# Sequence edits in a minibinder against a HEPN domain-containing protein

The target is a HEPN domain-containing protein, or one domain of it. Its binding site is a mostly helical surface that mixes aromatic and aliphatic side chains with charged ones, with further residues supplied by loops and a strand.

Target sequence: MRKLNSFEDCISKGLLRKIPPSKEKAENSIKFAMEWLDEAGKSLTAGAFNSSVLCSYLSMFHSARAILFYDGFREKSHYCVARYLEENYVKKGLLEAKWVDLLDHYRDLRHTSQYSVESFATKEEAENALETAKKFLERMKKLLDEKERK

Starting binder, 72 residues: GPSEKFDREFLASFARLIEKHYPDEVEPSGERARMTPRALAMITEFVRDFLGDDPDDVADYVEAVREEAGRL

Predicted complex (target, then binder):
């Protein structure tokens, strides 16, 4: 029996499931991503670097999730959002691999940043996360725009 | 309280966005926000997605968000 790749594993474990495709849910997810981005900027200005990194990650997460909603998928695991994009976009030449790498990276950082006793975010890390989240949001919006032009 | 173990400024950001997105279902009032059962279920699902498979932290996080939302 052939081993399941990580996307197929997500499906088999019920951590990624089909739902009706929805442009409305995709648009709402982008709006939510924009609001998290705004909060990340406010947090950075206030010197709340850990919060800024967390908000930046959530902007990226909701930006990516918009693609799943448009295509008719819902995750139960943040890991599976990255696996979805990897299988259905990166492997098909529709999305550059670096965006999935960045999503994976900030998902890992999110784990330690959400607990006050384990907060390690520097100003530089918060600035980098914010800049990445801005670019990530624009890349996902471009991907959605390309899909709508068909 | 239980919110001491989580980043307070992130909780505030989270609470503000929840209230903004669910203005008719979340009331910042007193020590903790009043939430409709629908809003509570949606917020719990969001937190579970955010925290992954740690169910004890999910309950504590939801309570911390409700407490923070009550202060706004």

In the starting complex, binder helix 1 sets F10, F14 and L17 against target W36, while binder S13 and R16 engage target E39. From helix 2, binder F50 rests on target L54 and L58, and binder E45 and D49 pair with target arginines. The binder's N-terminal loop runs alongside target Y115 and S116.

All structures and changes in binding described here are computed predictions, not laboratory measurements. Each candidate is compared with the parent sequence, meaning the best design up to that point.

## K5→R, D24→S and L51→A

With K5→R, D24→S and L51→A, predicted affinity is essentially unchanged, and the parent sequence stays. Binder position 5 keeps its hydrogen bond to target S116, which uses only backbone atoms, and position 24 has no stable contact in either form. Binder A51 loses the packing that leucine makes on target Q114, which suggests that this contact contributes little.

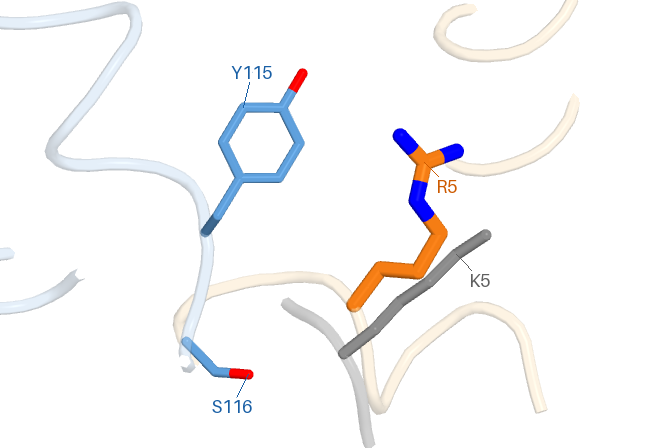
Binder K5→R near target Y115 and S116, with the old side chain in gray, the new one in orange and target residues in blue. Dashes in these pictures mark polar contacts in a single prediction; only those that persist from model to model count as bonds in the text.

## F6→R and K20→N

The pair F6→R and K20→N is predicted to diminish binding and is dropped. In the parent sequence, binder F6 lies against target Y115, while binder K20 only grazes target E35. Trading an aromatic contact for a charged side chain is a plausible cost, but the candidate cannot be placed reliably on the target, so its new contacts are unknown.

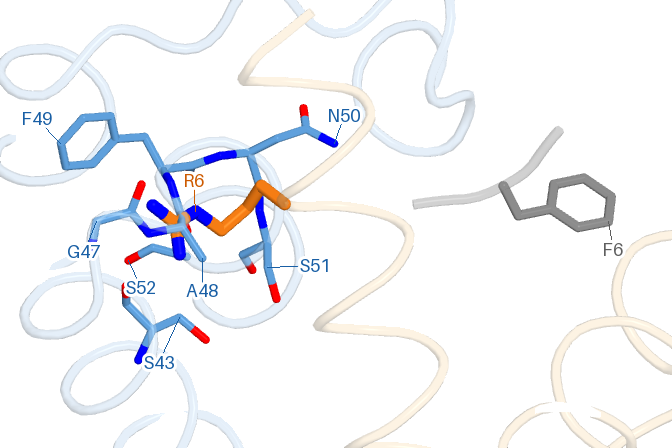
Binder F6→R, overlaid on the parent pose, near target A48, N50 and S51.

## D7→L, E9→T and F50→W

The modelled interaction gets weaker with D7→L, E9→T and F50→W. Before the edits, binder D7 hydrogen-bonds to target N50, binder E9 touches target A48, and binder F50 sits among target L54, L58, R110 and Q114. Leucine cannot make the side-chain hydrogen bond, and tryptophan may be too bulky for its site. No dependable pose is available to test either idea.

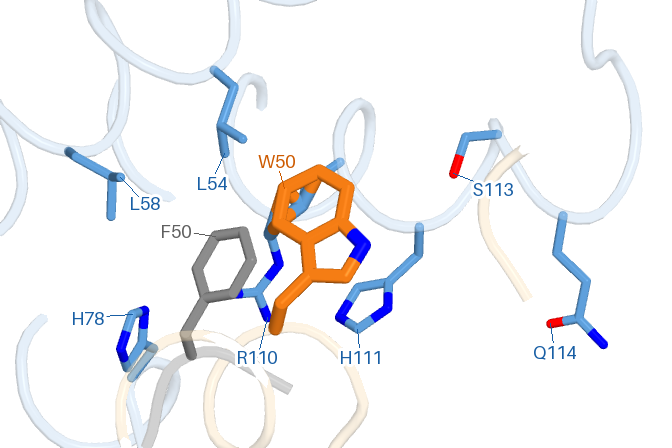
Binder F50→W among target L54, L58, H78, R110 and Q114.

## K5→F, F10→W and R16→L

Together, K5→F, F10→W and R16→L are predicted to destabilize the complex severely. Binder F10 normally fits against target W36, S51, L54, C55 and L58, where a larger ring may lack room. Leucine at binder position 16 also cannot form arginine's salt bridge to target E39. The candidate's binding mode is uncertain, and the loss cannot be assigned to one edit.

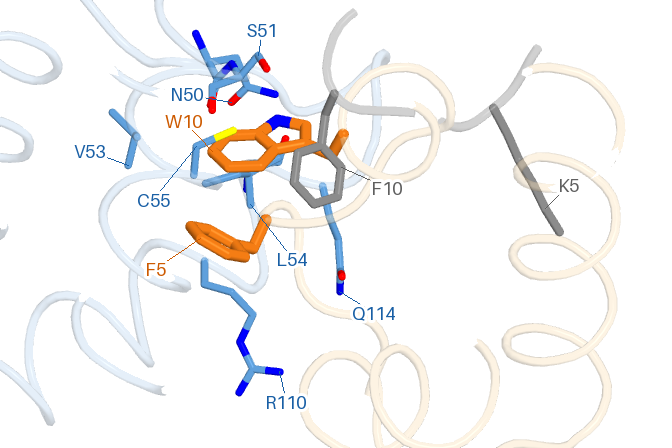
Binder F10→W and K5→F, overlaid on the parent pose, with target S51, L54, C55 and Q114.

## L17→Y, E45→V and L51→K

Predicted affinity falls sharply with L17→Y, E45→V and L51→K. In the parent sequence, binder L17 lies across target E35, W36 and E39, binder E45 forms a salt bridge with target R74, and binder L51 contacts target Q114. Crowding by tyrosine and loss of the charge pair could both contribute, although the new complex is too poorly defined to show this.

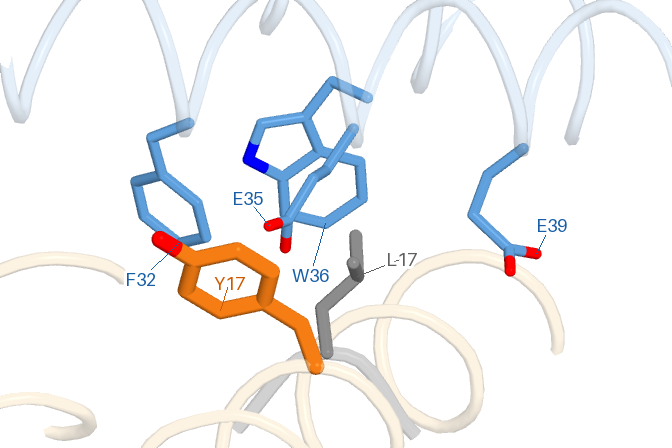
Binder L17→Y, overlaid on the parent pose, beside target F32, E35, W36 and E39.

## F6→T, D7→T and R16→H

The combination of F6→T, D7→T and R16→H is strongly disfavored by the calculation. The original residues contact target Y115, N50 and E39, respectively, and their replacements have no reliable placement. Threonine lacks both the aromatic surface of phenylalanine and the charge of aspartate. Histidine, shorter than arginine and mostly neutral, is probably a poor partner for target E39.

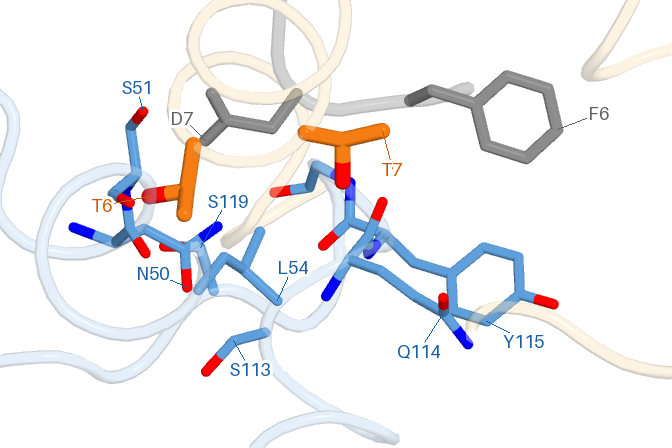
Binder F6→T and D7→T, overlaid on the parent pose, near target N50, Q114, Y115 and S116.

## F46→Q and L51→R

The edits F46→Q and L51→R are predicted to boost binding, and this candidate becomes the parent sequence. Binder Q46 still rests on target F32 and adds hydrogen bonds to target W36 and H62, whose ring nitrogens can pair with an amide. Binder R51 replaces leucine's packing on target Q114 with a hydrogen bond.

Elsewhere, binder M42 meets target F32, while binder E4 and K5 lose their bonds to target S116 and binder L17 leaves target E39. The new contacts appear to outweigh these losses, but neither edit is tested alone.

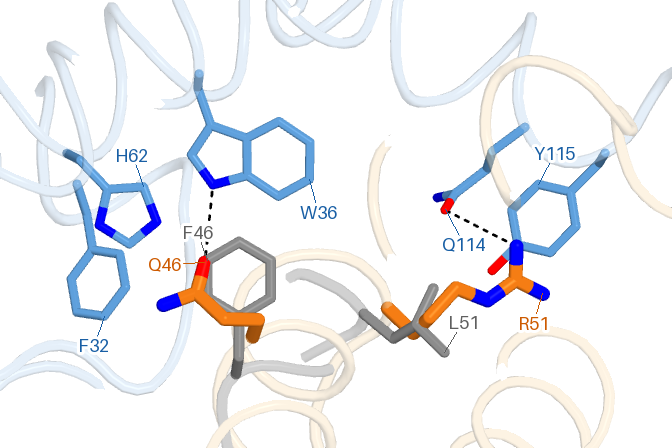
Binder F46→Q and L51→R with target F32, W36, H62, Q114 and Y115, the earlier binder overlaid on the candidate's pose.

## E9→S and Q46→Y

With E9→S and Q46→Y, predicted affinity falls, so neither edit is kept. Binder Y46 contacts target F32 but makes neither of glutamine's hydrogen bonds, and binder M42 loses its contact with that same ring. Binder S9 only brushes target A48 and S51. New packing on target E39, H78 and Y115 does not compensate. The result fits a preference for an amide over an aromatic ring at binder position 46, although serine may share the cost.

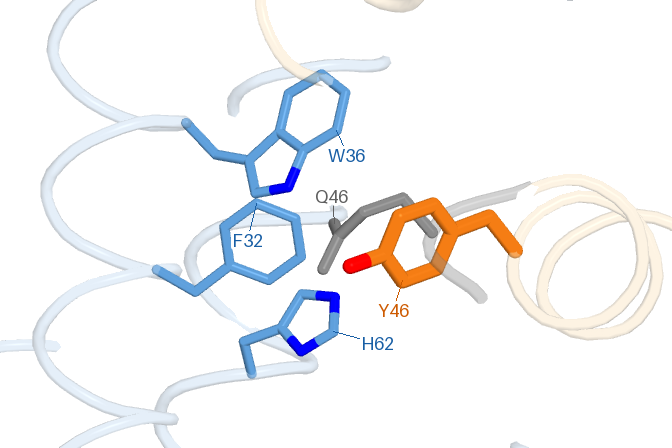
Binder Q46→Y beside target F32, W36 and H62.

## K5→D, E45→N and F50→L

The modelled interaction gets much weaker with K5→D, E45→N and F50→L. In this parent sequence, binder K5 has no persistent contact and binder E45 scarcely reaches target R74, whereas binder F50 presses on target L58, R110 and Q114. Incomplete filling of that site by leucine is therefore a likely cause, but the edits are combined and the resulting pose is unreliable.

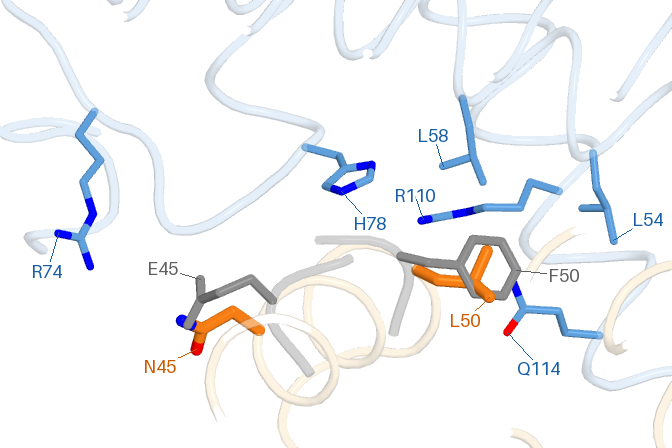
Binder F50→L and E45→N with target L54, L58, R74, R110 and Q114.

## F6→Y

The single edit F6→Y leaves predicted binding about the same and is not carried forward. Binder Y6 rests on target Y115, a contact that phenylalanine does not hold steadily in this parent sequence. Binder K20 also comes close to the like charge of target K42. The two effects may cancel, or both may be minor.

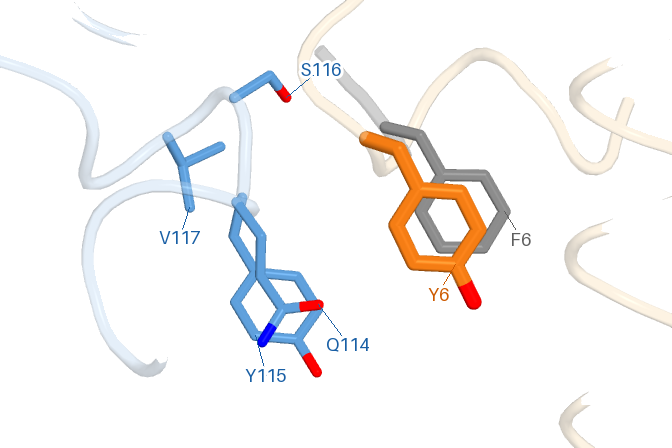
Binder F6→Y near target Q114, Y115, S116 and V117.

## H21→N, I43→L and D57→L

Predicted affinity rises with H21→N, I43→L and D57→L, and all three enter the parent sequence. Binder N21 keeps histidine's hydrogen bond to target E35 but gives up its packing on target F32 and E35. Binder position 43 still has no stable target contact, and binder L57 makes only a glancing one with target Y115. These contacts do not explain the gain.

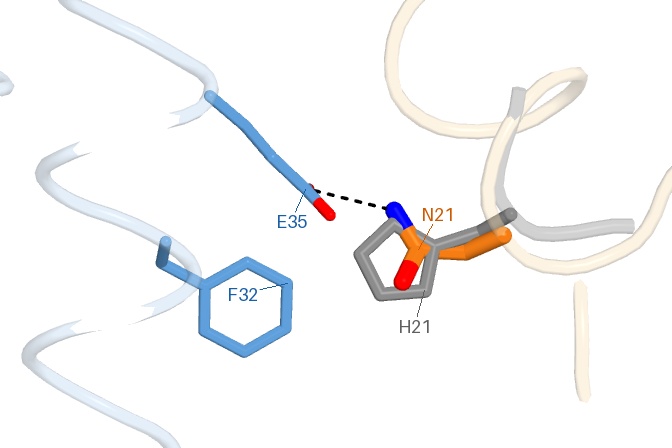
Binder H21→N beside target F32 and E35.

## F50→E

On its own, F50→E is predicted to destabilize the complex greatly, and it is rejected. Binder E50 retains contact with target L58 and R110, including the backbone hydrogen bond to the latter, but no longer packs against target L54 or Q114. Binder Q46 also loses its bond to target W36, and binder M42 leaves target F32, although helix 1 gains some packing. A carboxylate beside leucines is costly to strip of water, so this site appears to need a nonpolar ring despite the nearby arginine.

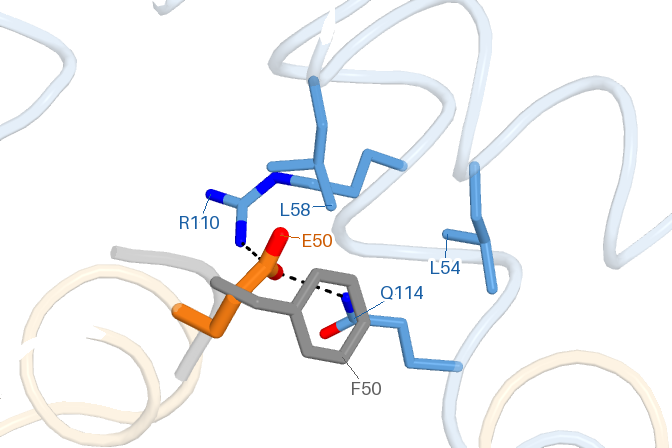
Binder F50→E among target L54, L58, R110 and Q114.

## L17→F and E45→M

The calculation strongly disfavors L17→F with E45→M. Binder F17 touches target F32, E35 and W36, where leucine touches only the tryptophan. Binder M45 exchanges the salt bridge with target R74 for packing on target F32. Added contact is thus no guarantee of a better fit: the lost charge pair, crowding around target F32, or both may be responsible.

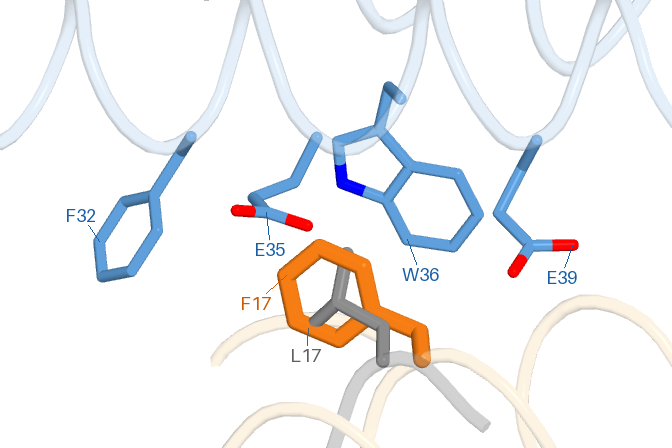
Binder L17→F beside target F32, E35, W36 and E39.

## E9→L and F14→D

Combining E9→L with F14→D is predicted to diminish binding drastically. In the parent sequence, binder E9 contacts target A48 and binder F14 lies against target W36. The candidate has no well-defined position on the target. Placing a short, charged aspartate where two aromatic rings meet is the more obvious mismatch, though a role for the leucine cannot be excluded.

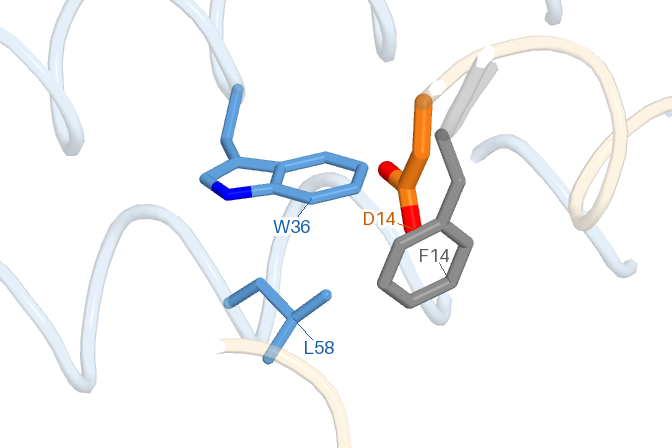
Binder F14→D, overlaid on the parent pose, near target W36 and L58.

## F10→I, R16→V and D49→Y

With F10→I, R16→V and D49→Y, predicted affinity falls steeply. The edits remove the binder ring that covers target L54, C55 and L58, the arginine paired with target E39, and the aspartate that sits on target F61 and pairs with target R65. Any of these losses could matter, and the complex is too uncertain to show what the replacements do.

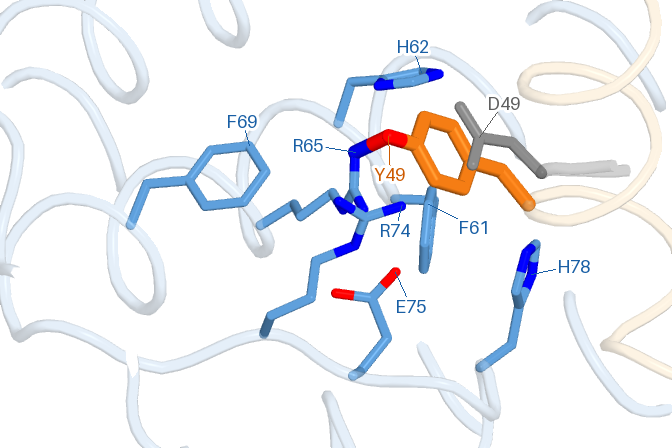
Binder D49→Y among target F61, H62, R65, R74, E75 and H78.

## E9→P and F10→A

The modelled interaction gets weaker with E9→P and F10→A, leaving the parent sequence in place. Binder P9 contacts target A48, as glutamate does. Binder A10 keeps the backbone hydrogen bond to target S51 but loses all packing on target S51, L54, C55 and L58. A methyl group is probably too small to cover this patch.

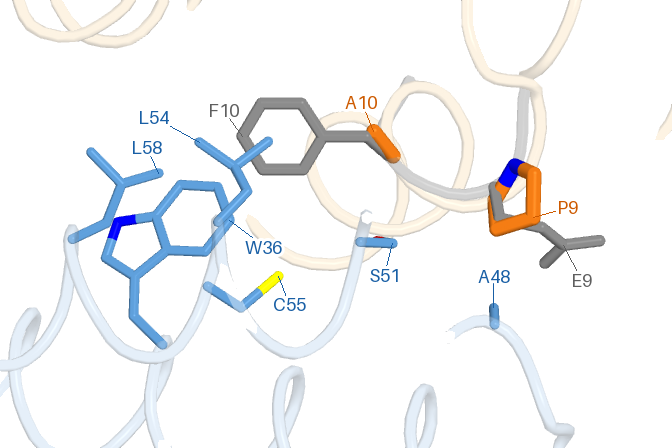
Binder F10→A and E9→P with target W36, A48, S51, L54, C55 and L58.

## E9→P

Alone, E9→P is predicted to stabilize the complex, and it is kept. Binder P9 maintains the contact with target A48, while the preceding loop gains backbone hydrogen bonds, from binder E4 and K5 to target S116 and from binder D7 to target Q114. Proline suits the start of a helix, and its restricted backbone may help position this loop. The comparison also points to F10→A as the cause of the previous candidate's decline.

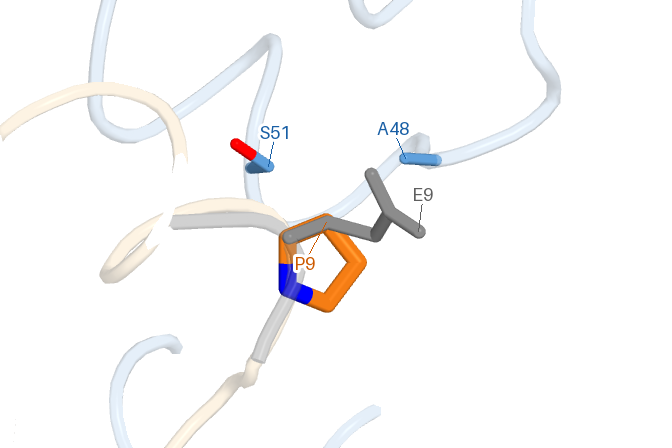
Binder E9→P beside target A48 and S51.

## The final design and what the predictions favor

The best design carries E9→P, H21→N, I43→L, F46→Q, L51→R and D57→L, and its predicted binding is far stronger than that of the starting binder.

Final sequence: GPSEKFDRPFLASFARLIEKNYPDEVEPSGERARMTPRALAMLTEQVRDFRGDDPDLVADYVEAVREEAGRL

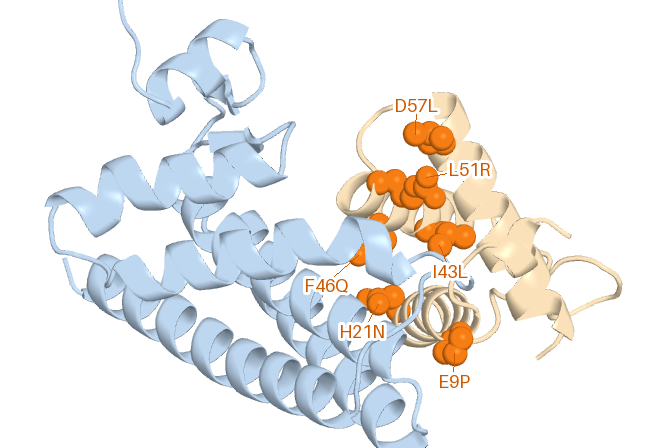
The final complex, with the target in pale blue, the binder in pale orange and side chains that differ from the start as orange spheres.

The predictions favor a nonpolar center, with phenylalanine at binder positions 10, 14 and 50 and leucine at 17, together covering target W36, L54, C55 and L58. The evidence is clearest for binder F10 and F50, where alanine and glutamate, respectively, are disfavored in isolated comparisons. Every candidate that alters one of these four positions fares worse, whether the new side chain is smaller, larger or charged, although most carry other edits too.

Around this center, the calculation favors matched polar groups: binder R16 for target E39, binder D49 for target R65, binder Q46 for target W36 and H62, and binder R51 for target Q114. These preferences rest on combined edits, whereas proline at binder position 9 is favored on its own. The predictions argue against placing charge in the nonpolar center, resizing its side chains, removing the flanking salt bridges, or using an aromatic ring at binder position 46 where an amide can form hydrogen bonds.